# Antibody variants against a PadR-family regulator

The target is the transcription regulator PadR N-terminal domain-containing protein from Bacillota.

Target sequence: MSKQATQENEQLTDAMFYILLALLEERYGYVIMKYIEELSDGMMQMGPGTLYTLLKKLTKLQWIQQLTSDSRTKTYLITQEGKRILCQEVKRRERMVEDANKALKKGIV

Starting antibody Fv, numbered sequentially along each chain: VH: QVQLVQSGAEVKKPGSSVKVSCKASGYTFSDYELSWVRQAPGQGLEWIGGILVLLGAANYNAKFQGRVTITVDKSTTTAYMELSSLRSEDTAVYFCAREDFDDSPSELAVWGQGTTVTVSS VL: DIQMTQSPSSLSASVGDRVTITCKASQSISNDLAWYQQKPGKAPKFLIYAASTRASGVPDRFSGSGSGTDFTLTISSLQPEDFATYFCQQEFSSYLTFGQGTKLEIK

In silico complex, binder last:
Amino acid sequence: MSKQATQENEQLTDAMFYILLALLEERYGYVIMKYIEELSDGMMQMGPGTLYTLLKKLTKLQWIQQLTSDSRTKTYLITQEGKRILCQEVKRRERMVEDANKALKKGIV
Amino acid sequence: QVQLVQSGAEVKKPGSSVKVSCKASGYTFSDYELSWVRQAPGQGLEWIGGILVLLGAANYNAKFQGRVTITVDKSTTTAYMELSSLRSEDTAVYFCAREDFDDSPSELAVWGQGTTVTVSS
Amino acid sequence: DIQMTQSPSSLSASVGDRVTITCKASQSISNDLAWYQQKPGKAPKFLIYAASTRASGVPDRFSGSGSGTDFTLTISSLQPEDFATYFCQQEFSSYLTFGQGTKLEIK
């Protein structure tokens, strides 16, 4: 089963988007949650249960990888496929903002 | 045509820094990750780090963490690799290379010509 | 980091020979493996991606196979221009790694 087929069937949610951003650097559970909350100015808050569920999903999709560390703490890092997915989503959201700006300039009162 | 053109050869003293540039042309600079790879005389290829141009997000081989900085200037479509605290074992040819993010990588997998950095007392 | 181990480190062969080079990853990398050819004094040339797909302009005597941890590059009928060093590289992880290289010498 190809990565493209899996990718076509999965939508990147806001929570998954922020997890991928946080994992552009190697991080572990608590730090991931703290990073996302700080980055989003509190708009994205995620409890440990939700985070764990999404980490399992993203690992199964091979968008992130679990790393072996010197400690027994599991750390995670985005994969190259995960970077591709993240960049596609950034471009998609940039296009939506651009479209909104065009519509607002033409039709705004 | 896709091209990566690197800055010229450098001769450096131990303890100094070197900054190598890589000018990209012929493609949308922000669509691809760019990597730096080095090769010491008679040795294999060693990945130094890369940068996700769209986001300005760099990552590094742990061997070089703390001594290397990879940056981009999107306005000039140029990437930079700066290596500090140079030692004689940093003598190598340094390449920039574009990694493929999409389904059609072959004509898009481009390497720069290489920049020779010599560190000698 | 994902370690990539190539075998053999070097080999000698004659024009027309079939040559096989192997690459082993320390963990599964799916099919995210590339092969490069490097001639003396030149930048590496991209040969194979996704373990088995030839890059544009690469002669069909070059083929790749494998998935998971074990990968093979095969040159079916060696030509004089094929003497070079060959590298595998995993592209699964954000921490890219190369095999140590295989030097192919033409007798």

All structures and binding outcomes here are computed predictions, and none has been measured.

## Heavy-chain L55N with light-chain D32E

The starting design is our template. Its heavy-chain L55 rests against target helix residues L86 and V90, and light-chain D32 forms a salt bridge with target K3. If you make L55N/D32E, predicted binding drops sharply.

The variant has no reliable placement on the target. Asparagine probably suits that hydrophobic patch poorly, though the longer acid could share the blame.

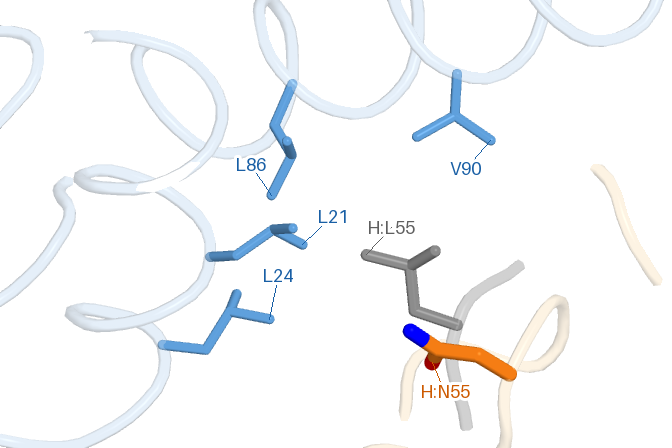
Heavy-chain L55N overlaid on the template's pose, with the old side chain gray, the new one orange, and target L21, L24, L86 and V90 blue. Throughout, dashed lines are the polar contacts of just the one model drawn; the discussion ignores those that don't recur across predictions.

## Heavy-chain F101Y with light-chain F92H

Heavy-chain F101 grazes target Q80, K83 and R84. Light-chain F92 lies against target Q62, Q65 and T79 and makes a backbone-to-backbone hydrogen bond with Q80. Due to F101Y/F92H, the modelled interaction is severely undermined.

No convincing complex emerges. Both rings become more polar, which may cost packing, but their effects cannot be separated.

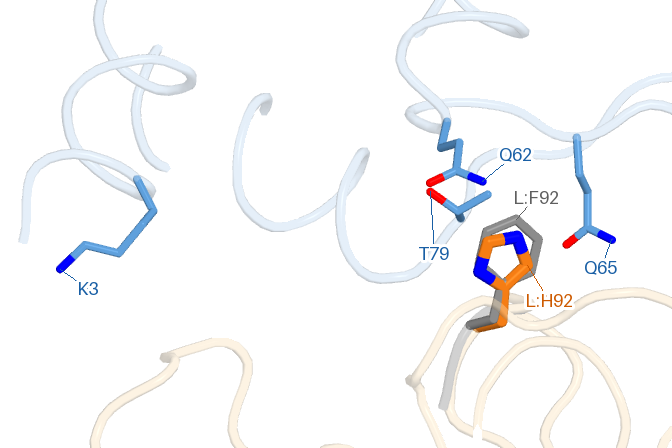
Light-chain F92H beside target K3, Q62, Q65 and T79.

## Light-chain Y95F/L96Y

In CDR-L3, light-chain Y95 hydrogen-bonds to target E26 and leans on L77, while light-chain L96 meets target Q80. Carrying Y95F/L96Y, the antibody is predicted to be a much weaker binder than the template.

Its position is too uncertain to assign contacts. Phenylalanine lacks the hydroxyl for the E26 bond, and the new tyrosine may crowd Q80.

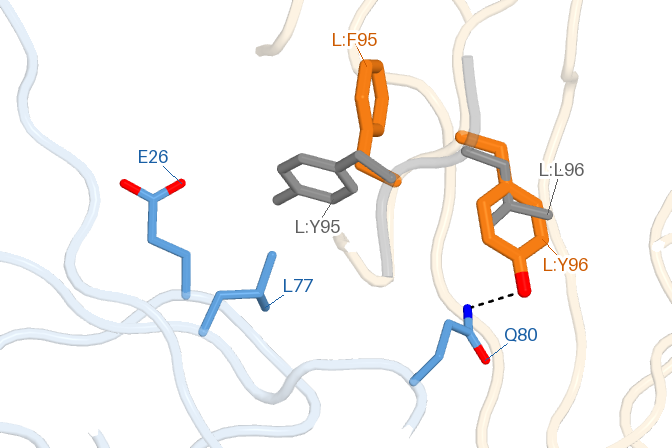
Light-chain Y95F/L96Y with target E26, L77 and Q80.

## Light-chain F92S

This mutation removes the light-chain ring that covers target Q62, Q65 and T79. If you make F92S, computed binding falls steeply.

The antibody finds no dependable pose. Serine could still make the backbone bond to target Q80, so the ring's broad packing surface is probably what is missed.

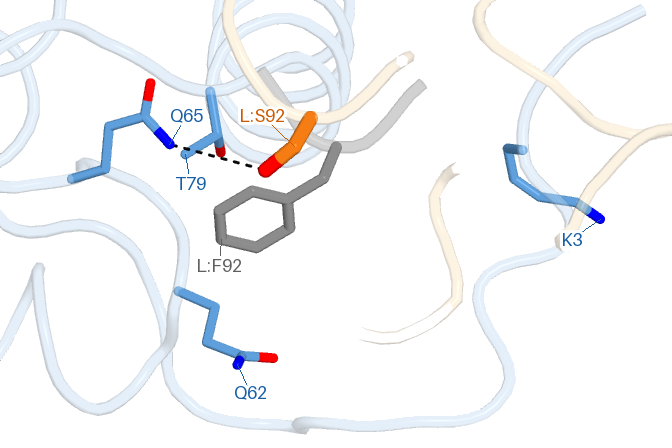
Light-chain F92S near target K3, Q62, Q65 and T79.

## Heavy-chain L55V with light-chain S93R

Heavy-chain L55 contacts target L86 and V90, and light-chain S93 hydrogen-bonds to target Q65. With L55V/S93R, the predicted interaction is badly undermined.

The docking is unresolved. Valine may be too short to reach the patch, arginine may be too large for serine's place, or both.

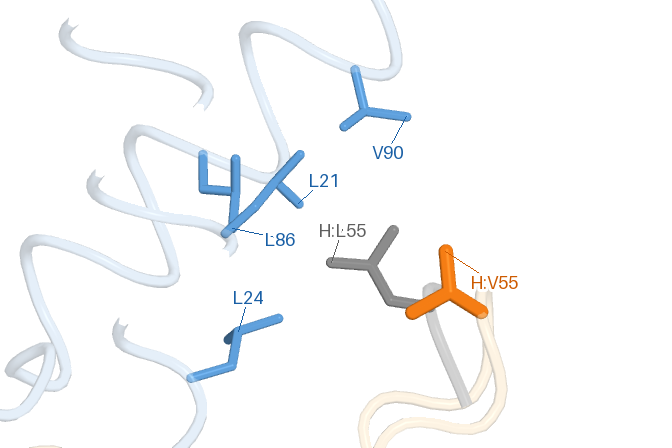
Heavy-chain L55V overlaid on the template's pose, with target L21, L24, L86 and V90.

## Light-chain Y95F

Light-chain Y95, the partner of target E26 and L77, now loses its hydroxyl with nothing else changed. Carrying Y95F, the antibody is expected to bind more weakly than the template.

The E26 bond disappears and the ring only brushes L77. Neighbouring light-chain S94 shifts its packing from target L77 to K83, suggesting that the hydroxyl also helps seat the loop. Since Y95F/L96Y fares worse still, L96Y probably adds its own penalty in that pair.

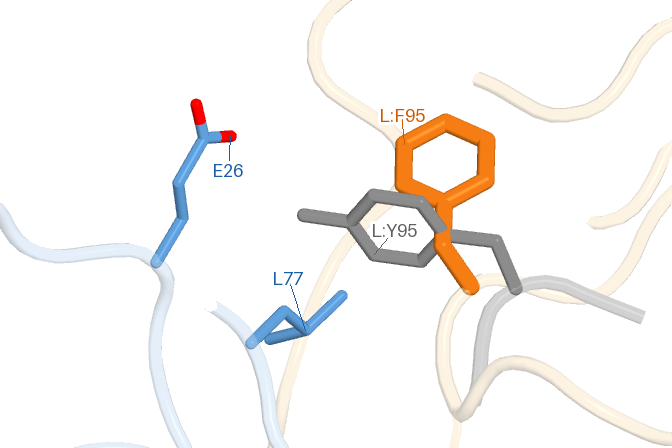
Light-chain Y95F beside target E26 and L77.

## Heavy-chain F101H

Heavy-chain F101, in CDR-H3, makes only glancing contact with target Q80, K83 and R84. If you make F101H, predicted binding stays about where it is, and the template is kept.

Histidine holds no persistent target contact. The phenyl ring apparently contributes little in this template.

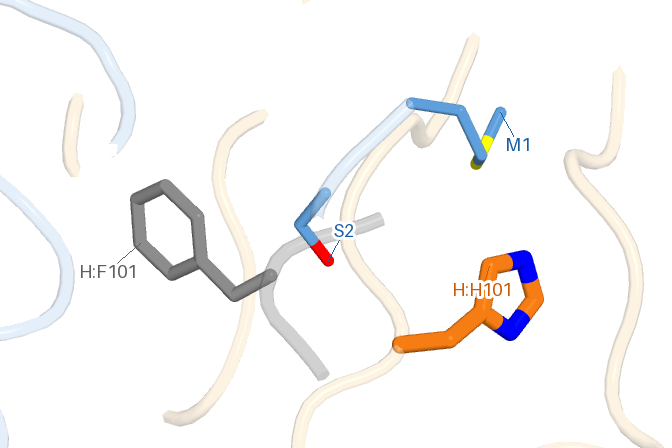
Heavy-chain F101H with target M1 and S2, the template overlaid on the variant's pose.

## Light-chain S94Q

Light-chain S94 sits against a target strand, touching L77 and hydrogen-bonding to the backbone of I78. Due to S94Q, the computed interaction is greatly weakened.

No trustworthy pose remains. Glutamine can form hydrogen bonds too, but it is probably too long for a position so near the target backbone.

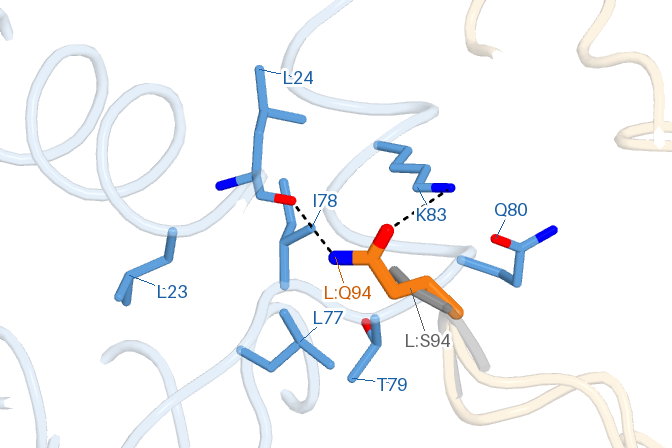
Light-chain S94Q among target residues including L77, I78, T79 and K83.

## Light-chain S94T/Y95F

Light-chain S94 and Y95 both touch target L77, and they bond to the target's I78 backbone and E26, respectively. Carrying S94T/Y95F, the antibody is predicted to be a far weaker binder than the template.

The complex is poorly defined. The loss exceeds that of Y95F alone, hinting that even threonine's extra methyl is hard to accommodate.

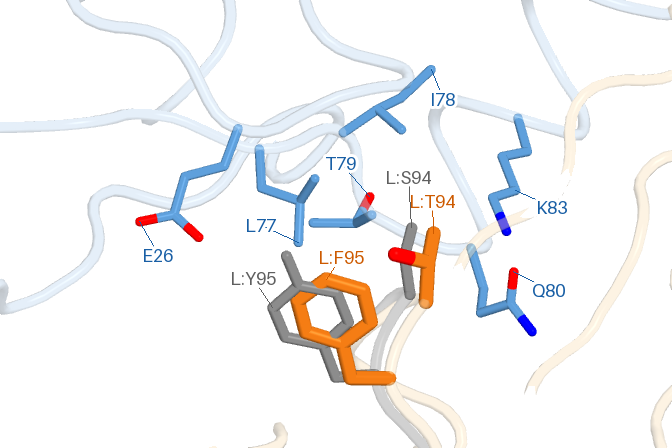
Light-chain S94T/Y95F overlaid on the template's pose, with target residues including E26, L77 and I78.

## Heavy-chain L52F

Heavy-chain L52, in CDR-H2, nestles against target K83 and C87, one helical turn apart. If you make L52F, modelled binding goes down a long way.

The variant cannot be placed with confidence. Both side chains are hydrophobic, so the likely problem is the size and rigid shape of the ring.

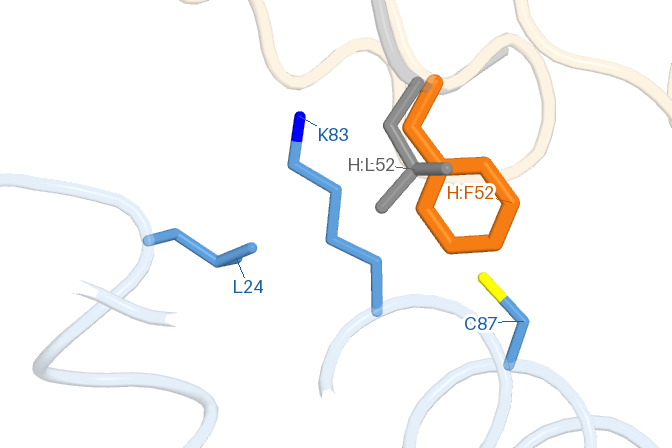
Heavy-chain L52F overlaid on the template's pose, with target L24, K83 and C87.

## Heavy-chain D103L with light-chain E91Y

Heavy-chain D103 just reaches target Q4, and light-chain E91 skims target Q80. Due to D103L/E91Y, the predicted interaction is strongly reinforced, and this variant becomes the template.

Heavy-chain L103 lies against target K3, light-chain Y91 still only skims Q80, and light-chain Y95 adds packing with target E26. These modest changes hardly explain so large a gain. Removing poorly paired acids may lower the cost of shedding water, but either mutation could be responsible.

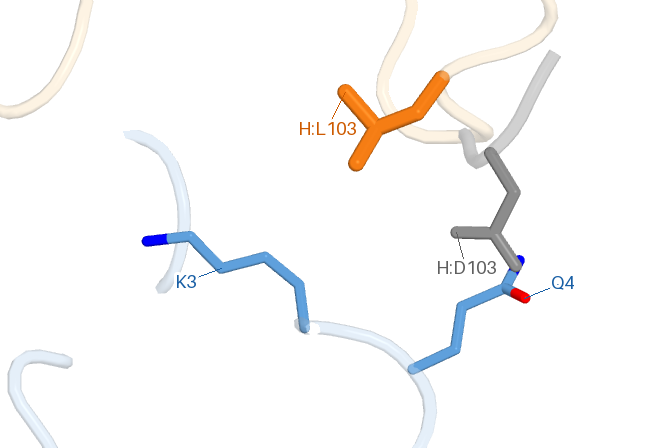
Heavy-chain D103L beside target K3 and Q4.

## Heavy-chain F101V with light-chain S93Y

In this template, heavy-chain F101 rests on target K83 and R84, while light-chain S93 keeps its bond to target Q65. Carrying F101V/S93Y, the antibody is expected to bind far more weakly.

There is no reliable pose to inspect. Valine may give up the ring's packing, and tyrosine may be too bulky beside Q65.

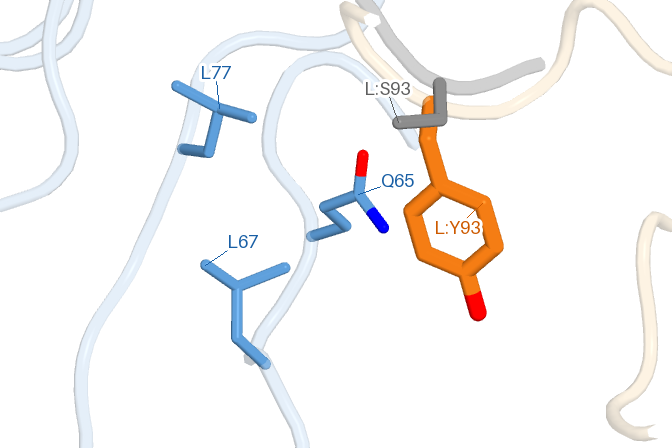
Light-chain S93Y overlaid on the template's pose, with target Q65, L67 and L77.

## Heavy-chain L103D with light-chain D32N

Heavy-chain L103 touches target K3, whereas light-chain D32 no longer has a consistent target partner. If you make L103D/D32N, predicted binding goes up, and both mutations enter the template.

The restored aspartate grazes target R84, the asparagine makes no lasting contact, and light-chain S30 gains a hydrogen bond to target Q62. Losing a charge may help CDR-L1 settle, though neither mutation is isolated. The leucine appears dispensable here, which points tentatively to light-chain E91Y for the earlier gain.

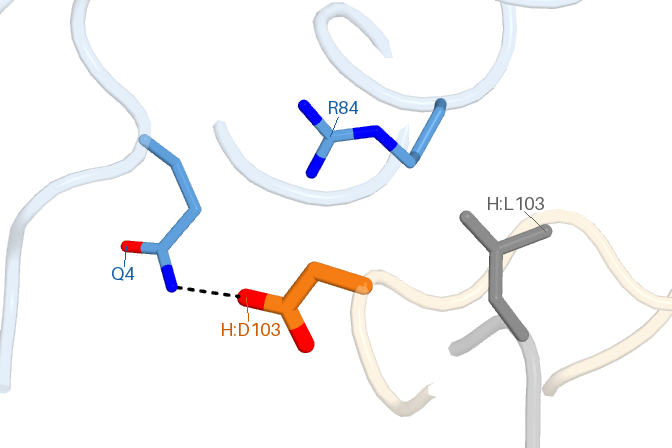
Heavy-chain L103D with target Q4 and R84, the previous template overlaid on the variant's pose.

## Heavy-chain L55H

Heavy-chain L55 still covers target L86 and V90. Due to L55H, the modelled interaction is heavily undermined.

No well-defined complex results. Alongside the paired variants containing asparagine or valine here, this single mutation suggests that the patch needs both leucine's hydrophobicity and its reach.

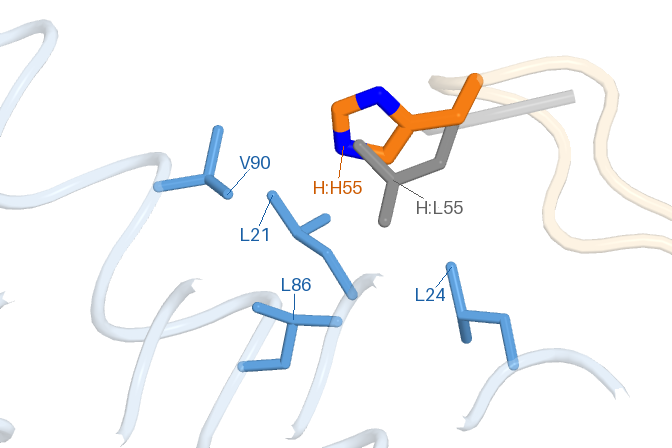
Heavy-chain L55H overlaid on the template's pose, with target L21, L24, L86 and V90.

## Heavy-chain D103K with light-chain S94A

Heavy-chain D103 lightly contacts target R84, and light-chain S94 engages target L77 and the I78 backbone. Carrying D103K/S94A, the antibody is predicted to bind much like the template, which stays unchanged.

Lysine finds no regular partner, and alanine keeps the L77 packing without the hydrogen bond. Heavy-chain N59 gains bonds to target K83 and the L24 backbone, perhaps compensating. Given the glutamine and threonine variants, small size seems to matter more than the hydroxyl at light-chain position 94.

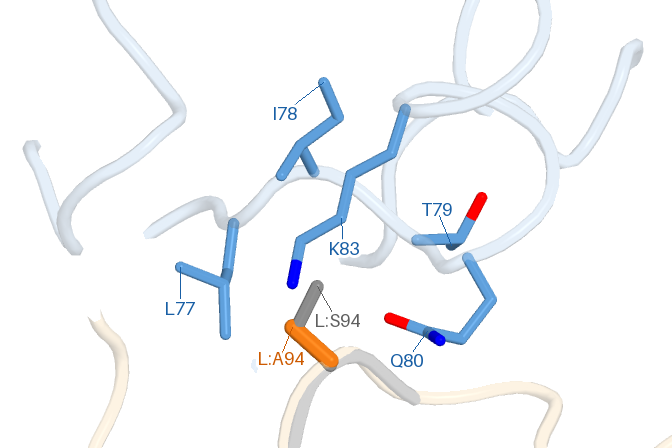
Light-chain S94A with target L77, I78, T79, Q80 and K83.

## Heavy-chain E107G

Heavy-chain E107 lies in CDR-H3 and has no sustained contact with the target. If you make E107G, computed binding rises, and the mutation joins the template.

Glycine has no such contact either, but the rest of the loop engages. Heavy-chain E99 hydrogen-bonds to target Q80, heavy-chain P105 presses on that same glutamine, and the backbone of heavy-chain D103 bonds to target R84. Glycine's flexibility, or the lost charge, probably lets the loop fit more closely.

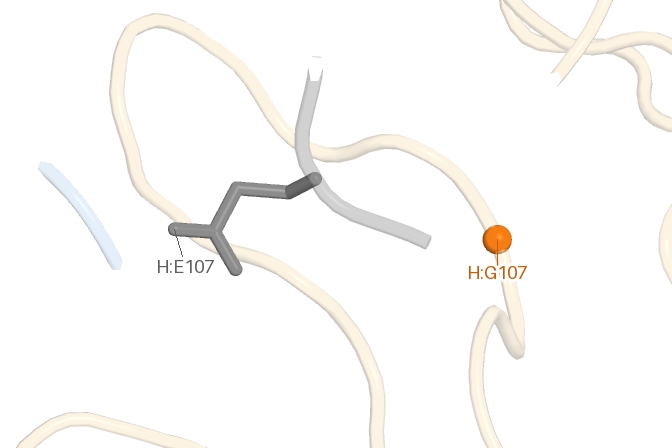
Heavy-chain E107G, the previous template overlaid on the variant's pose, with no target residue near enough to draw.

## Heavy-chain S104R

Heavy-chain S104 brushes target E81 and R84. With S104R, the predicted interaction is essentially undisturbed, and the mutation is not kept.

Arginine makes the same marginal contacts and no salt bridge to E81, presumably because it stays largely in solvent.

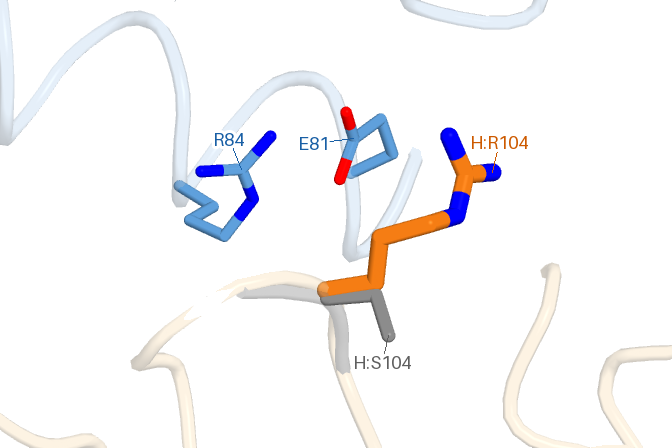
Heavy-chain S104R beside target E81 and R84.

## Heavy-chain E107G with light-chain D32N/E91Y

The best design overall carries these three mutations. Its interface is confidently modelled, and it is predicted to bind far better than the start.

Final sequence: VH: QVQLVQSGAEVKKPGSSVKVSCKASGYTFSDYELSWVRQAPGQGLEWIGGILVLLGAANYNAKFQGRVTITVDKSTTTAYMELSSLRSEDTAVYFCAREDFDDSPSGLAVWGQGTTVTVSS VL: DIQMTQSPSSLSASVGDRVTITCKASQSISNNLAWYQQKPGKAPKFLIYAASTRASGVPDRFSGSGSGTDFTLTISSLQPEDFATYFCQQYFSSYLTFGQGTKLEIK

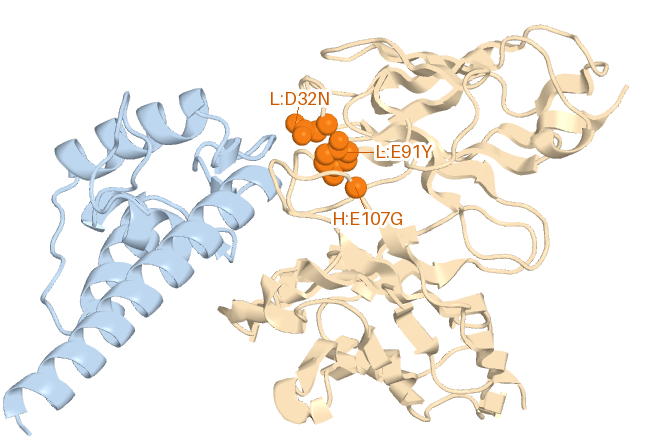
The whole final complex, with the target pale blue, the antibody pale orange and the side chains that differ from the start as orange spheres.

## What this target wants from a binder

Along the target helix from K83 to K91, the predictions favor leucines at heavy-chain positions 52 and 55. Heavy-chain L54 extends that packing, and heavy-chain D31 and E33 form salt bridges with target K91 and K83, although no variant tests those three positions.

On the neighbouring strands and loops, they favor light-chain F92 for broad packing, Y95 with its hydroxyl toward target E26, and a small residue at light-chain position 94. Light-chain S93 and L96 are best retained, though that evidence comes from paired mutations. Avoid bulk at light-chain 94, loss of the phenyl ring at light-chain 92, phenylalanine at heavy-chain 52 and polar residues at heavy-chain 55.

Around this core, the predictions favor neutral residues over several acids with little target contact: asparagine and tyrosine at light-chain 32 and 91, and glycine at heavy-chain 107. Their benefit appears indirect, through better seating of the loops around target Q62, Q80 and R84.